User: The target is the bacterial addiction module toxin RelE: MRIVETPVFSRRVAELLSDDEYRVLQLRLLHSPETGRVIVRTGGARKVRWALPRTGKSRGVRVIYYYAAADGVIYMLAAYAKTEQRDLTSSQKNALRMIIAGFVGLTGLASRLDTVSRANLHA

The starting nanobody, numbered sequentially along its chain, is: QLQLVESGGGLVQAGGSLRLSCTASGSYDGIGWFRQGPGKEREFVAYIFSDSDDTYYADSVKGRFTISRDNAKNTLYLQMNSLKSEDTAVYYCAATPPGYASSLVWGKGTRVTVSS

Here is the predicted structure of the unmutated complex.
Amino acid sequence: MRIVETPVFSRRVAELLSDDEYRVLQLRLLHSPETGRVIVRTGGARKVRWALPRTGKSRGVRVIYYYAAADGVIYMLAAYAKTEQRDLTSSQKNALRMIIAGFVGLTGLASRLDTVSRANLHA
Amino acid sequence: QLQLVESGGGLVQAGGSLRLSCTASGSYDGIGWFRQGPGKEREFVAYIFSDSDDTYYADSVKGRFTISRDNAKNTLYLQMNSLKSEDTAVYYCAATPPGYASSLVWGKGTRVTVSS
Repeated sequence: MRIVETPVFSRRVAELLSDDEYRVLQLRLLHSPETGRVIVRTGGARKVRWALPRTGKSRGVRVIYYYAAADGVIYMLAAYAKTEQRDLTSSQKNALRMIIAGFVGLTGLASRLDTVSRANLHA
Repeated sequence: QLQLVESGGGLVQAGGSLRLSCTASGSYDGIGWFRQGPGKEREFVAYIFSDSDDTYYADSVKGRFTISRDNAKNTLYLQMNSLKSEDTAVYYCAATPPGYASSLVWGKGTRVTVSS
């Protein structure tokens, strides 16, 4: 099973998690790829939460990903702090749905690769 | 509050073996080993989740190191065989407390030195 990151995700995770914390996240998702709750109206994007062990309950990180079970791939799509955003907007959900449609092969392999390289979620 | 205490570090000849221990004071979601060699960034070594027997290893230690637990003693072990000079590092036990997906609590570390 492989993990593939969008450029937006790669930048954000480096700001939000230490390398060691991100490694444990990767291990959790490889072990239990369905651990995140499915986000309605996204075509199967999942959200998983972390609470940082610091003081204050407002400190947490959200990671958005898609598990392509048939391909054995986990696509890491977005990461953000709880203090930046509580829920995805309808526009963000639509963007995820379009990206994920490319992964499931509705538009073919070449179109799917083009979709991943061009259609990043904005922070 | 979850606390982790490592032991078992020391000086060992290349090709030798050493067993590290980590005793946890409470529950965890996952627990494992990381290491930091001289002048290097800290790196993942091995990990196990509390709800599974599945184990995860860095490529550099696969086949040489074995992670295991004694749940009755709440103790994690790292059996290190066929040690190489590049295995010289401070070895840290680290665990994710229950309810946290990626946050880590760290032990103080135990030093392993592999001499040629």

All structures and binding effects here are computed estimates that await experimental confirmation.

Does Phe49Met leave the binder's affinity intact?

Reply: No, predicted affinity drops sharply. The binder's Phe49 rests against Leu27, Arg28 and His31 on a target helix, while the methionine variant has no reliable bound position. A flexible chain probably cannot replace the broad, rigid ring. The starting design remains the template, the best design so far, on which each trial builds.

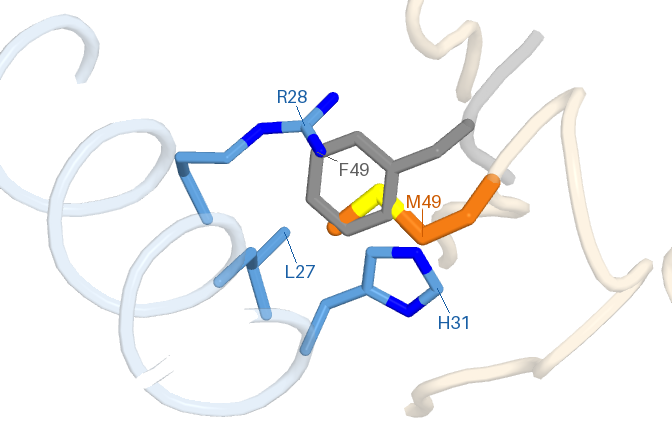
Phe49Met is shown with the old side chain gray, the new one orange, and target Leu27, Arg28 and His31 blue. These views use one predicted model apiece and draw its polar contacts as dashes; the text goes by what most predictions agree on, which may be fewer bonds.

User: Does Asp51Trp help or hurt?

Reply: It hurts predicted binding. The binder's Asp51 only grazes target Arg28 and His31, and with tryptophan the binder cannot be placed with confidence. The bulky indole may not fit at this edge of the interface.

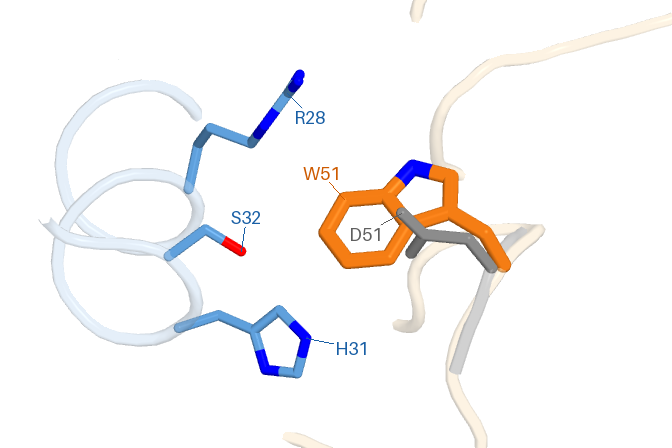
Asp51Trp is shown with target Arg28, His31 and Ser32.

User: How should Asp54Ile rank against the template?

Reply: Above it in predicted binding. The binder's Asp54 lies against target His31, whereas isoleucine hardly reaches it, so the contacts do not explain the gain. Ile54 joins the template.

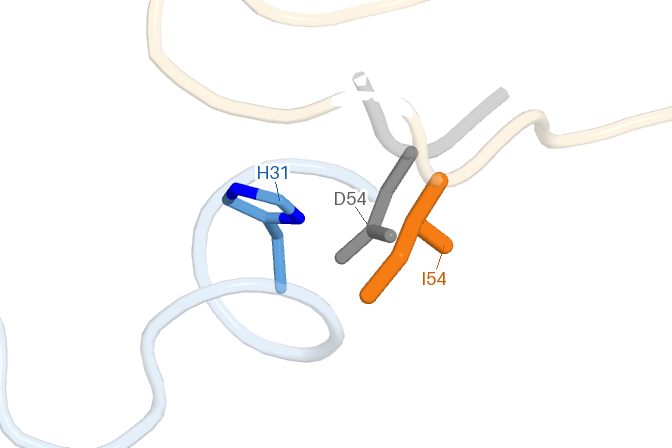
Asp54Ile is shown beside target His31.

User: If we swap in Phe49Val and Ser52Tyr, does the binder hold on any differently?

Reply: Yes, it is predicted to lose much of its hold. In the template, Phe49 covers target Leu27, Arg28 and His31, and binder Ser52 just brushes that histidine. The variant has no dependable placement. Valine may be too short to stand in for the ring, though this trial cannot separate the two swaps.

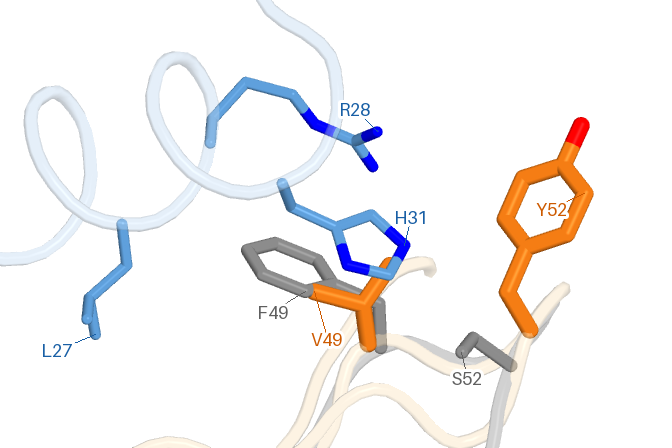
Phe49Val and Ser52Tyr are laid onto the earlier pose, with target Leu27, Arg28 and His31.

User: Would Tyr56Asp make a stronger or weaker binder?

Reply: A far weaker one, by prediction. The binder's Tyr56 leans on target Leu27 and His31 and hydrogen bonds to the histidine. With aspartate, no convincing complex emerges. A short, charged side chain is probably a poor cover for the nonpolar leucine.

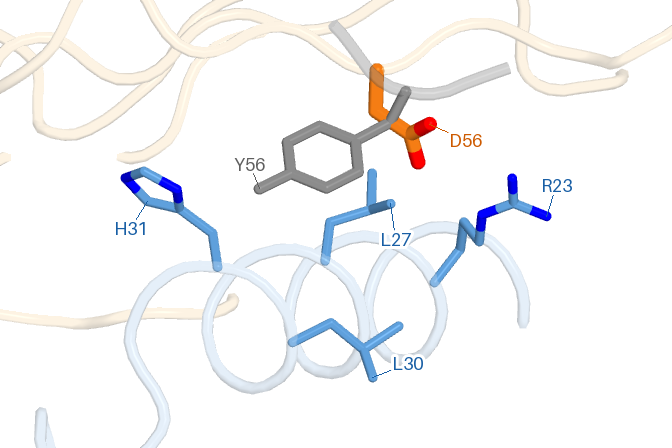
Tyr56Asp is shown with target Arg23, Leu27, Leu30 and His31.

User: If Phe49Ala is made, does binding suffer?

Reply: Yes, it is expected to suffer badly. Alanine leaves only a methyl group in place of the ring that spans target Leu27, Arg28 and His31, and the binder's position becomes uncertain. This suggests that the ring acts as an anchor.

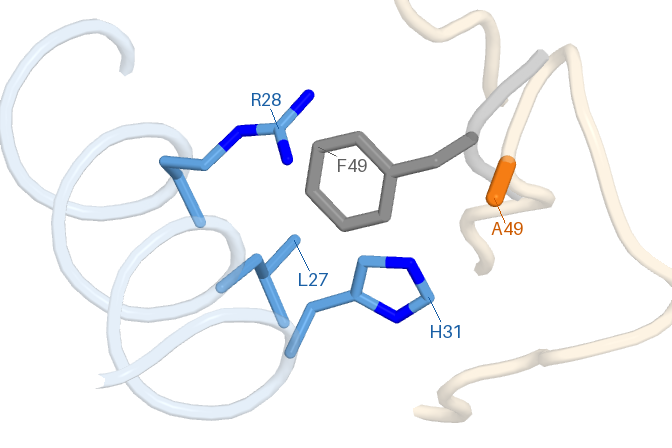
Phe49Ala is laid onto the earlier pose, with target Leu27, Arg28 and His31.

User: Does Ala101Ser leave affinity intact?

Reply: Yes, computed affinity is about the same. The binder's Ala101 sits against target Trp50, while serine only skims target Ala51. That small contact with the tryptophan seems dispensable. With nothing gained, the template keeps alanine.

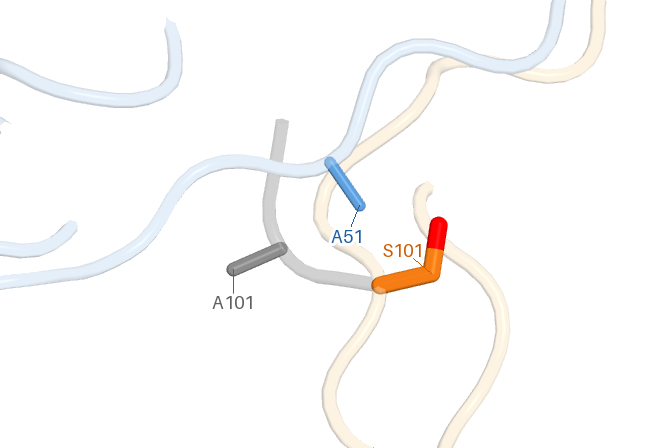
Ala101Ser is shown near target Ala51, with the old binder laid onto the new pose.

User: Does Phe49Leu help or hurt?

Reply: It hurts predicted binding severely. The ring's fit against target Leu27, Arg28 and His31 gives way to a complex with no trustworthy arrangement. Leucine is sizeable and hydrophobic, so the site probably needs a flat shape as well as a nonpolar surface.

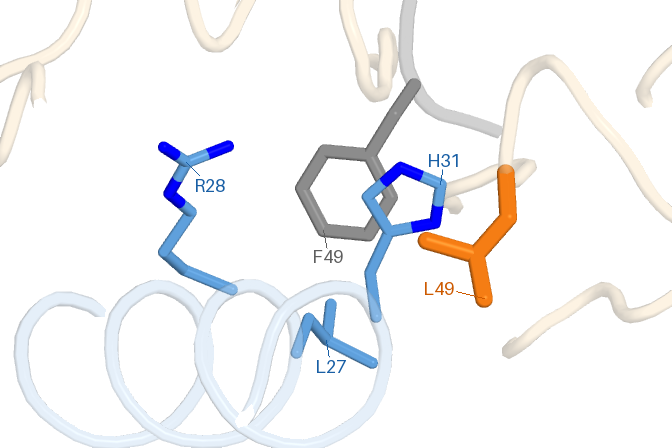
Phe49Leu is shown with target Leu27, Arg28 and His31.

User: Where does Tyr100Pro with Ser102Ile rank against the template?

Reply: Above it in modelled binding. The binder's Tyr100 grazes target Ala51, and proline grazes target Arg49 instead. Binder Ser102 touches target Trp50 and hydrogen bonds to the Ala51 backbone. Isoleucine nestles against target Arg28, Val48 and Trp50, while its backbone hydrogen bonds to that of Arg49 and Ala51 in the target's strand.

The binder also shifts: its Phe34, Arg42 and Ala101 gain packing against target Val24, Asp20 and Arg49, respectively. Its Tyr56 loses the hydrogen bond to target His31, and its Leu104 leaves target Asp20. Beta-branched isoleucine suits strand pairing and proline may stiffen the loop, but neither can be credited alone. Both enter the template.

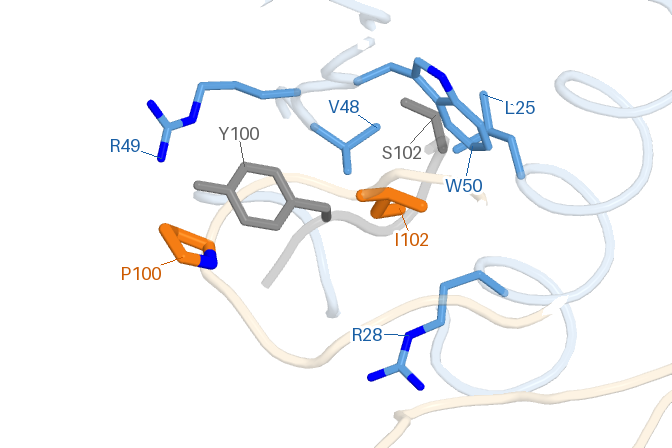
Tyr100Pro and Ser102Ile are shown with target Leu25, Arg28, Val48, Arg49 and Trp50, with the old binder laid onto the new pose.

User: With Phe49Asn swapped in, does the binder hold on any differently?

Reply: Yes, its predicted hold is far weaker. Asparagine keeps no consistent contact with the target, where phenylalanine meets Leu27, Arg28 and His31, and the binder sits differently. A small polar amide seems ill suited to this patch.

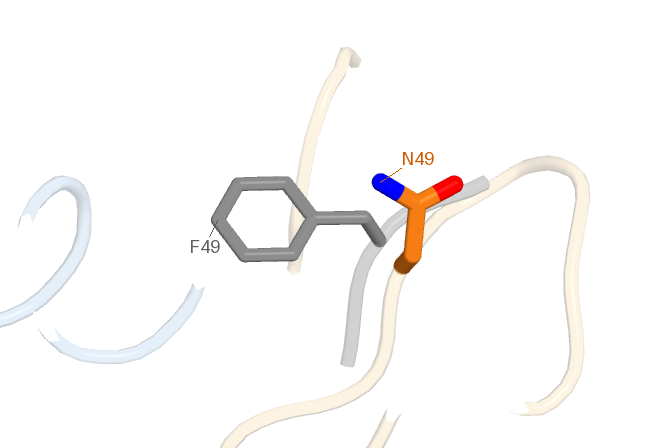
Phe49Asn is shown with the old binder laid onto the new pose and no target residue close enough to draw.

User: Would you call the Ile102Thr variant a stronger or weaker binder?

Reply: Neither; predicted binding is comparable. Threonine keeps the backbone hydrogen bonds to target Arg49 and Ala51 and the contact with Trp50, but gives up Arg28 and Val48. Binder Tyr56 regains packing and a hydrogen bond with target His31, and binder Leu104 again meets target Asp20. Threonine is also beta-branched, so strand pairing may matter more here than extra nonpolar surface. The template keeps Ile102.

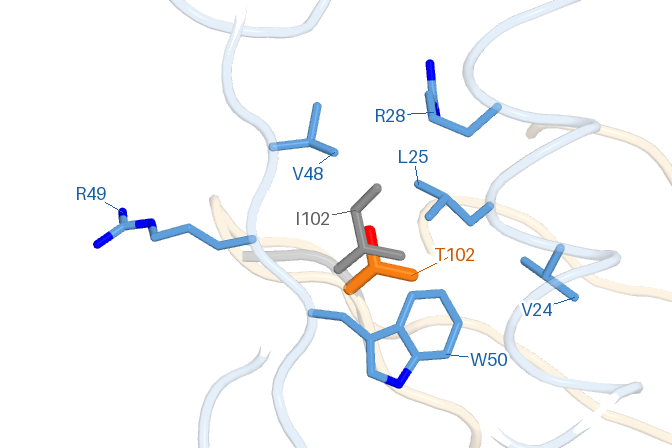
Ile102Thr is shown with target Val24, Leu25, Arg28, Val48, Arg49 and Trp50.

User: Would binding suffer with Phe49Ala and Ala101Trp together?

Reply: Yes, heavily, according to the prediction. The template's Phe49 lies on target Leu27, Arg28 and His31, and its Ala101 on target Arg49, but the variant finds no reliable seat. Phe49Ala alone is very damaging in an earlier template and could account for this, leaving the tryptophan's effect unknown.

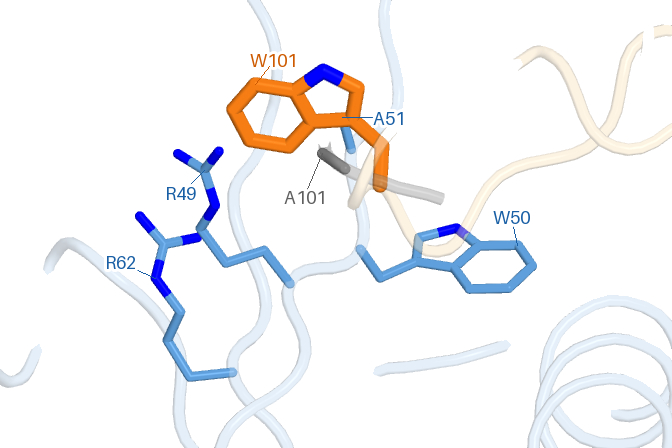
Ala101Trp is laid onto the earlier pose, with target Arg49, Trp50, Ala51 and Arg62.

User: Does Ser103Gly leave affinity intact?

Reply: No, computed affinity drops. Both residues make only glancing contact with target Trp50 and Ala51, and binder Tyr56 even regains its hydrogen bond to target His31. The contacts do not account for the loss, though glycine may make the loop too flexible.

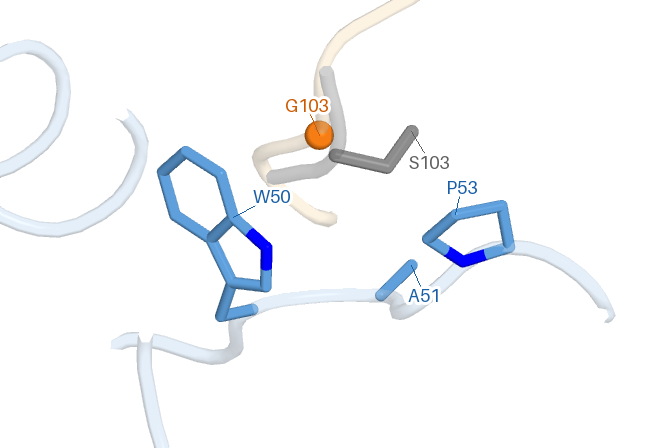
Ser103Gly is shown with target Trp50, Ala51 and Pro53.

User: Does Ile102Phe with Leu104Asn help or hurt?

Reply: It hurts predicted binding greatly. Binder Phe102 keeps isoleucine's contacts and adds target Leu25 and Thr35, and binder Tyr56 again hydrogen bonds to target His31. However, binder Leu104 touches target Glu21, Val24 and Trp50, and asparagine retains only Trp50. Losing this nonpolar bridge between helix and strand may be the cost, although the bulkier phenylalanine could also contribute.

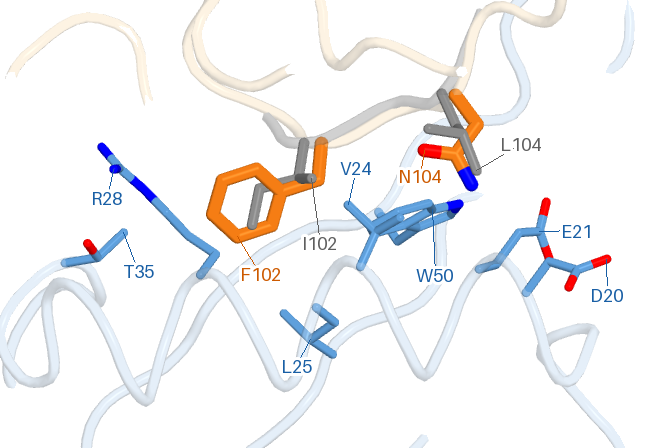
Ile102Phe and Leu104Asn are shown with target Glu21, Val24, Leu25, Arg28, Thr35 and Trp50.

User: How should Ser103Lys with Leu104Pro rank against the template?

Reply: Below it in predicted binding. Lysine settles against target Ala51, which serine only brushes, but proline loses leucine's contacts with target Glu21 and Val24, keeping Trp50. Elsewhere, binder Phe34 reaches target Arg23, binder Ile102 reaches target Leu25, and the binder's Gly99 backbone hydrogen bonds to target Arg28, while binder Tyr47 leaves target Val24. Losing the leucine is again a plausible cause, though it is not isolated.

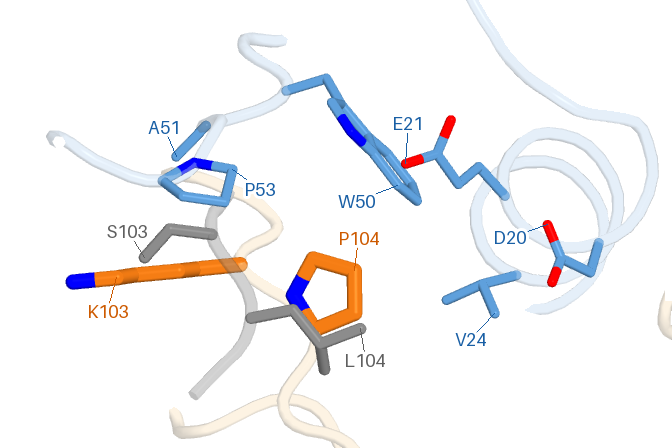
Ser103Lys and Leu104Pro are shown with target Asp20, Glu21, Val24, Trp50, Ala51 and Pro53.

User: If we swap in Phe49Tyr and Pro98Ser, does the hold change?

Reply: Yes, the modelled hold weakens greatly. Tyrosine still covers target Leu27, Arg28 and His31, and adds hydrogen bonds to the backbone of the first two. Neither residue at binder position 98 makes a lasting target contact. Target Asp20 gains packing from binder Leu104 and loses it from binder Arg42. Burying the hydroxyl may cost more than its bonds repay, or serine may loosen the loop; the contacts do not settle it.

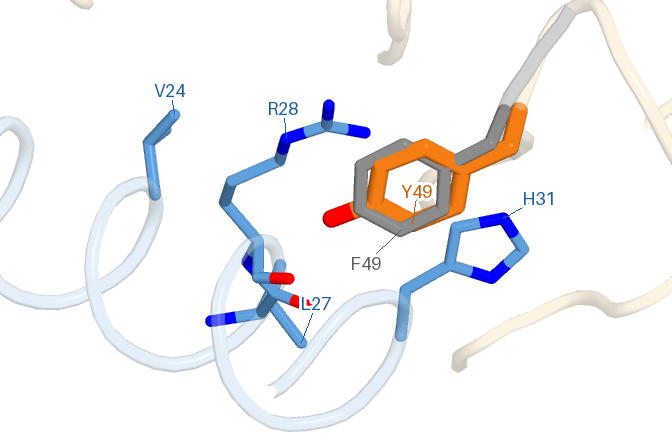
Phe49Tyr is shown with target Val24, Leu27, Arg28 and His31.

User: Do Tyr56Ile and Ile102Thr together give a stronger or weaker binder?

Reply: A much weaker one is predicted. The template's Tyr56 rests on target Leu27 and its Ile102 pairs with the target strand, whereas the variant cannot be placed reliably. Ile102Thr alone is neutral, which points to Tyr56Ile. Isoleucine probably lacks the reach and flat face of the ring.

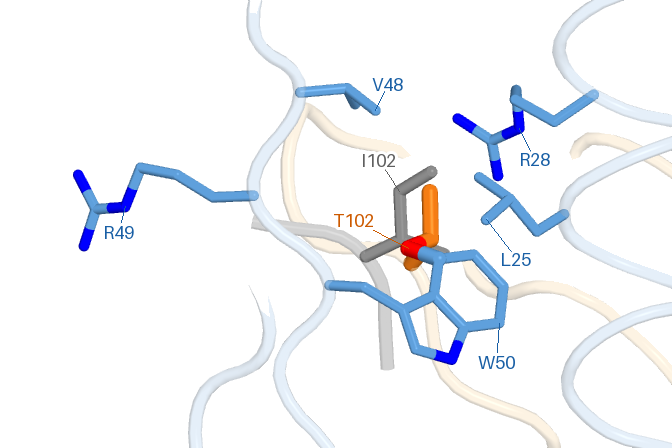
Ile102Thr is shown with target Leu25, Arg28, Val48, Arg49 and Trp50.

User: If Tyr47Phe is made, does binding suffer?

Reply: No, predicted binding actually improves. Both rings lie against target Val24 and Leu27, and shedding the hydroxyl plausibly suits that nonpolar pair. Binder Tyr56 regains its hydrogen bond to target His31, but it also does so in neutral and weaker variants, so that alone is no explanation. Phe47 joins the template.

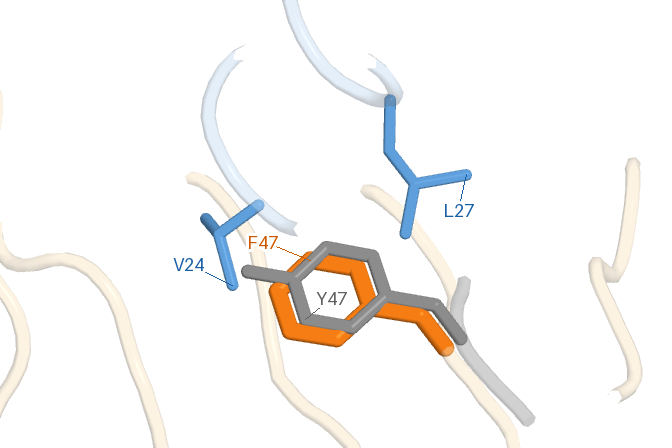
Tyr47Phe is shown with target Val24 and Leu27.

User: Which design ranks best, and what does this target want from a binder?

Reply: The best carries Tyr47Phe, Asp54Ile, Tyr100Pro and Ser102Ile. It has a confidently modelled interface and is predicted to bind far better than the start: QLQLVESGGGLVQAGGSLRLSCTASGSYDGIGWFRQGPGKEREFVAFIFSDSDITYYADSVKGRFTISRDNAKNTLYLQMNSLKSEDTAVYYCAATPPGPAISLVWGKGTRVTVSS

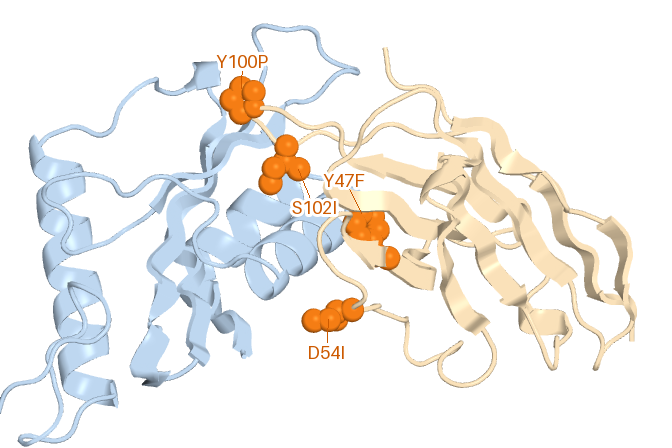
The whole complex is shown with the target pale blue, the binder pale orange, and side chains that differ from the start as orange spheres.

The predictions favor aromatic rings over the target helix bearing Val24, Leu27, Arg28 and His31: phenylalanine at binder positions 47 and 49, and tyrosine at 56. Every variant that replaces Phe49 or Tyr56 fares far worse. Nearby on the binder, isoleucine is preferred to aspartate at 54, and aspartate to tryptophan at 51, where Asp51 hydrogen bonds to target His31 in the best design.

Along the target strand, they favor backbone pairing through binder position 102, with isoleucine or threonine there in a loop carrying Pro100. Binder position 101 tolerates alanine or serine in the earlier loop. Leucine appears worth keeping at 104 to bridge helix and strand, though that rests on paired swaps, and glycine at 103 is best avoided. The binder's Phe34, Trp106 and salt-bridging Arg42 surround target Asp20, but no trial tests how much they contribute.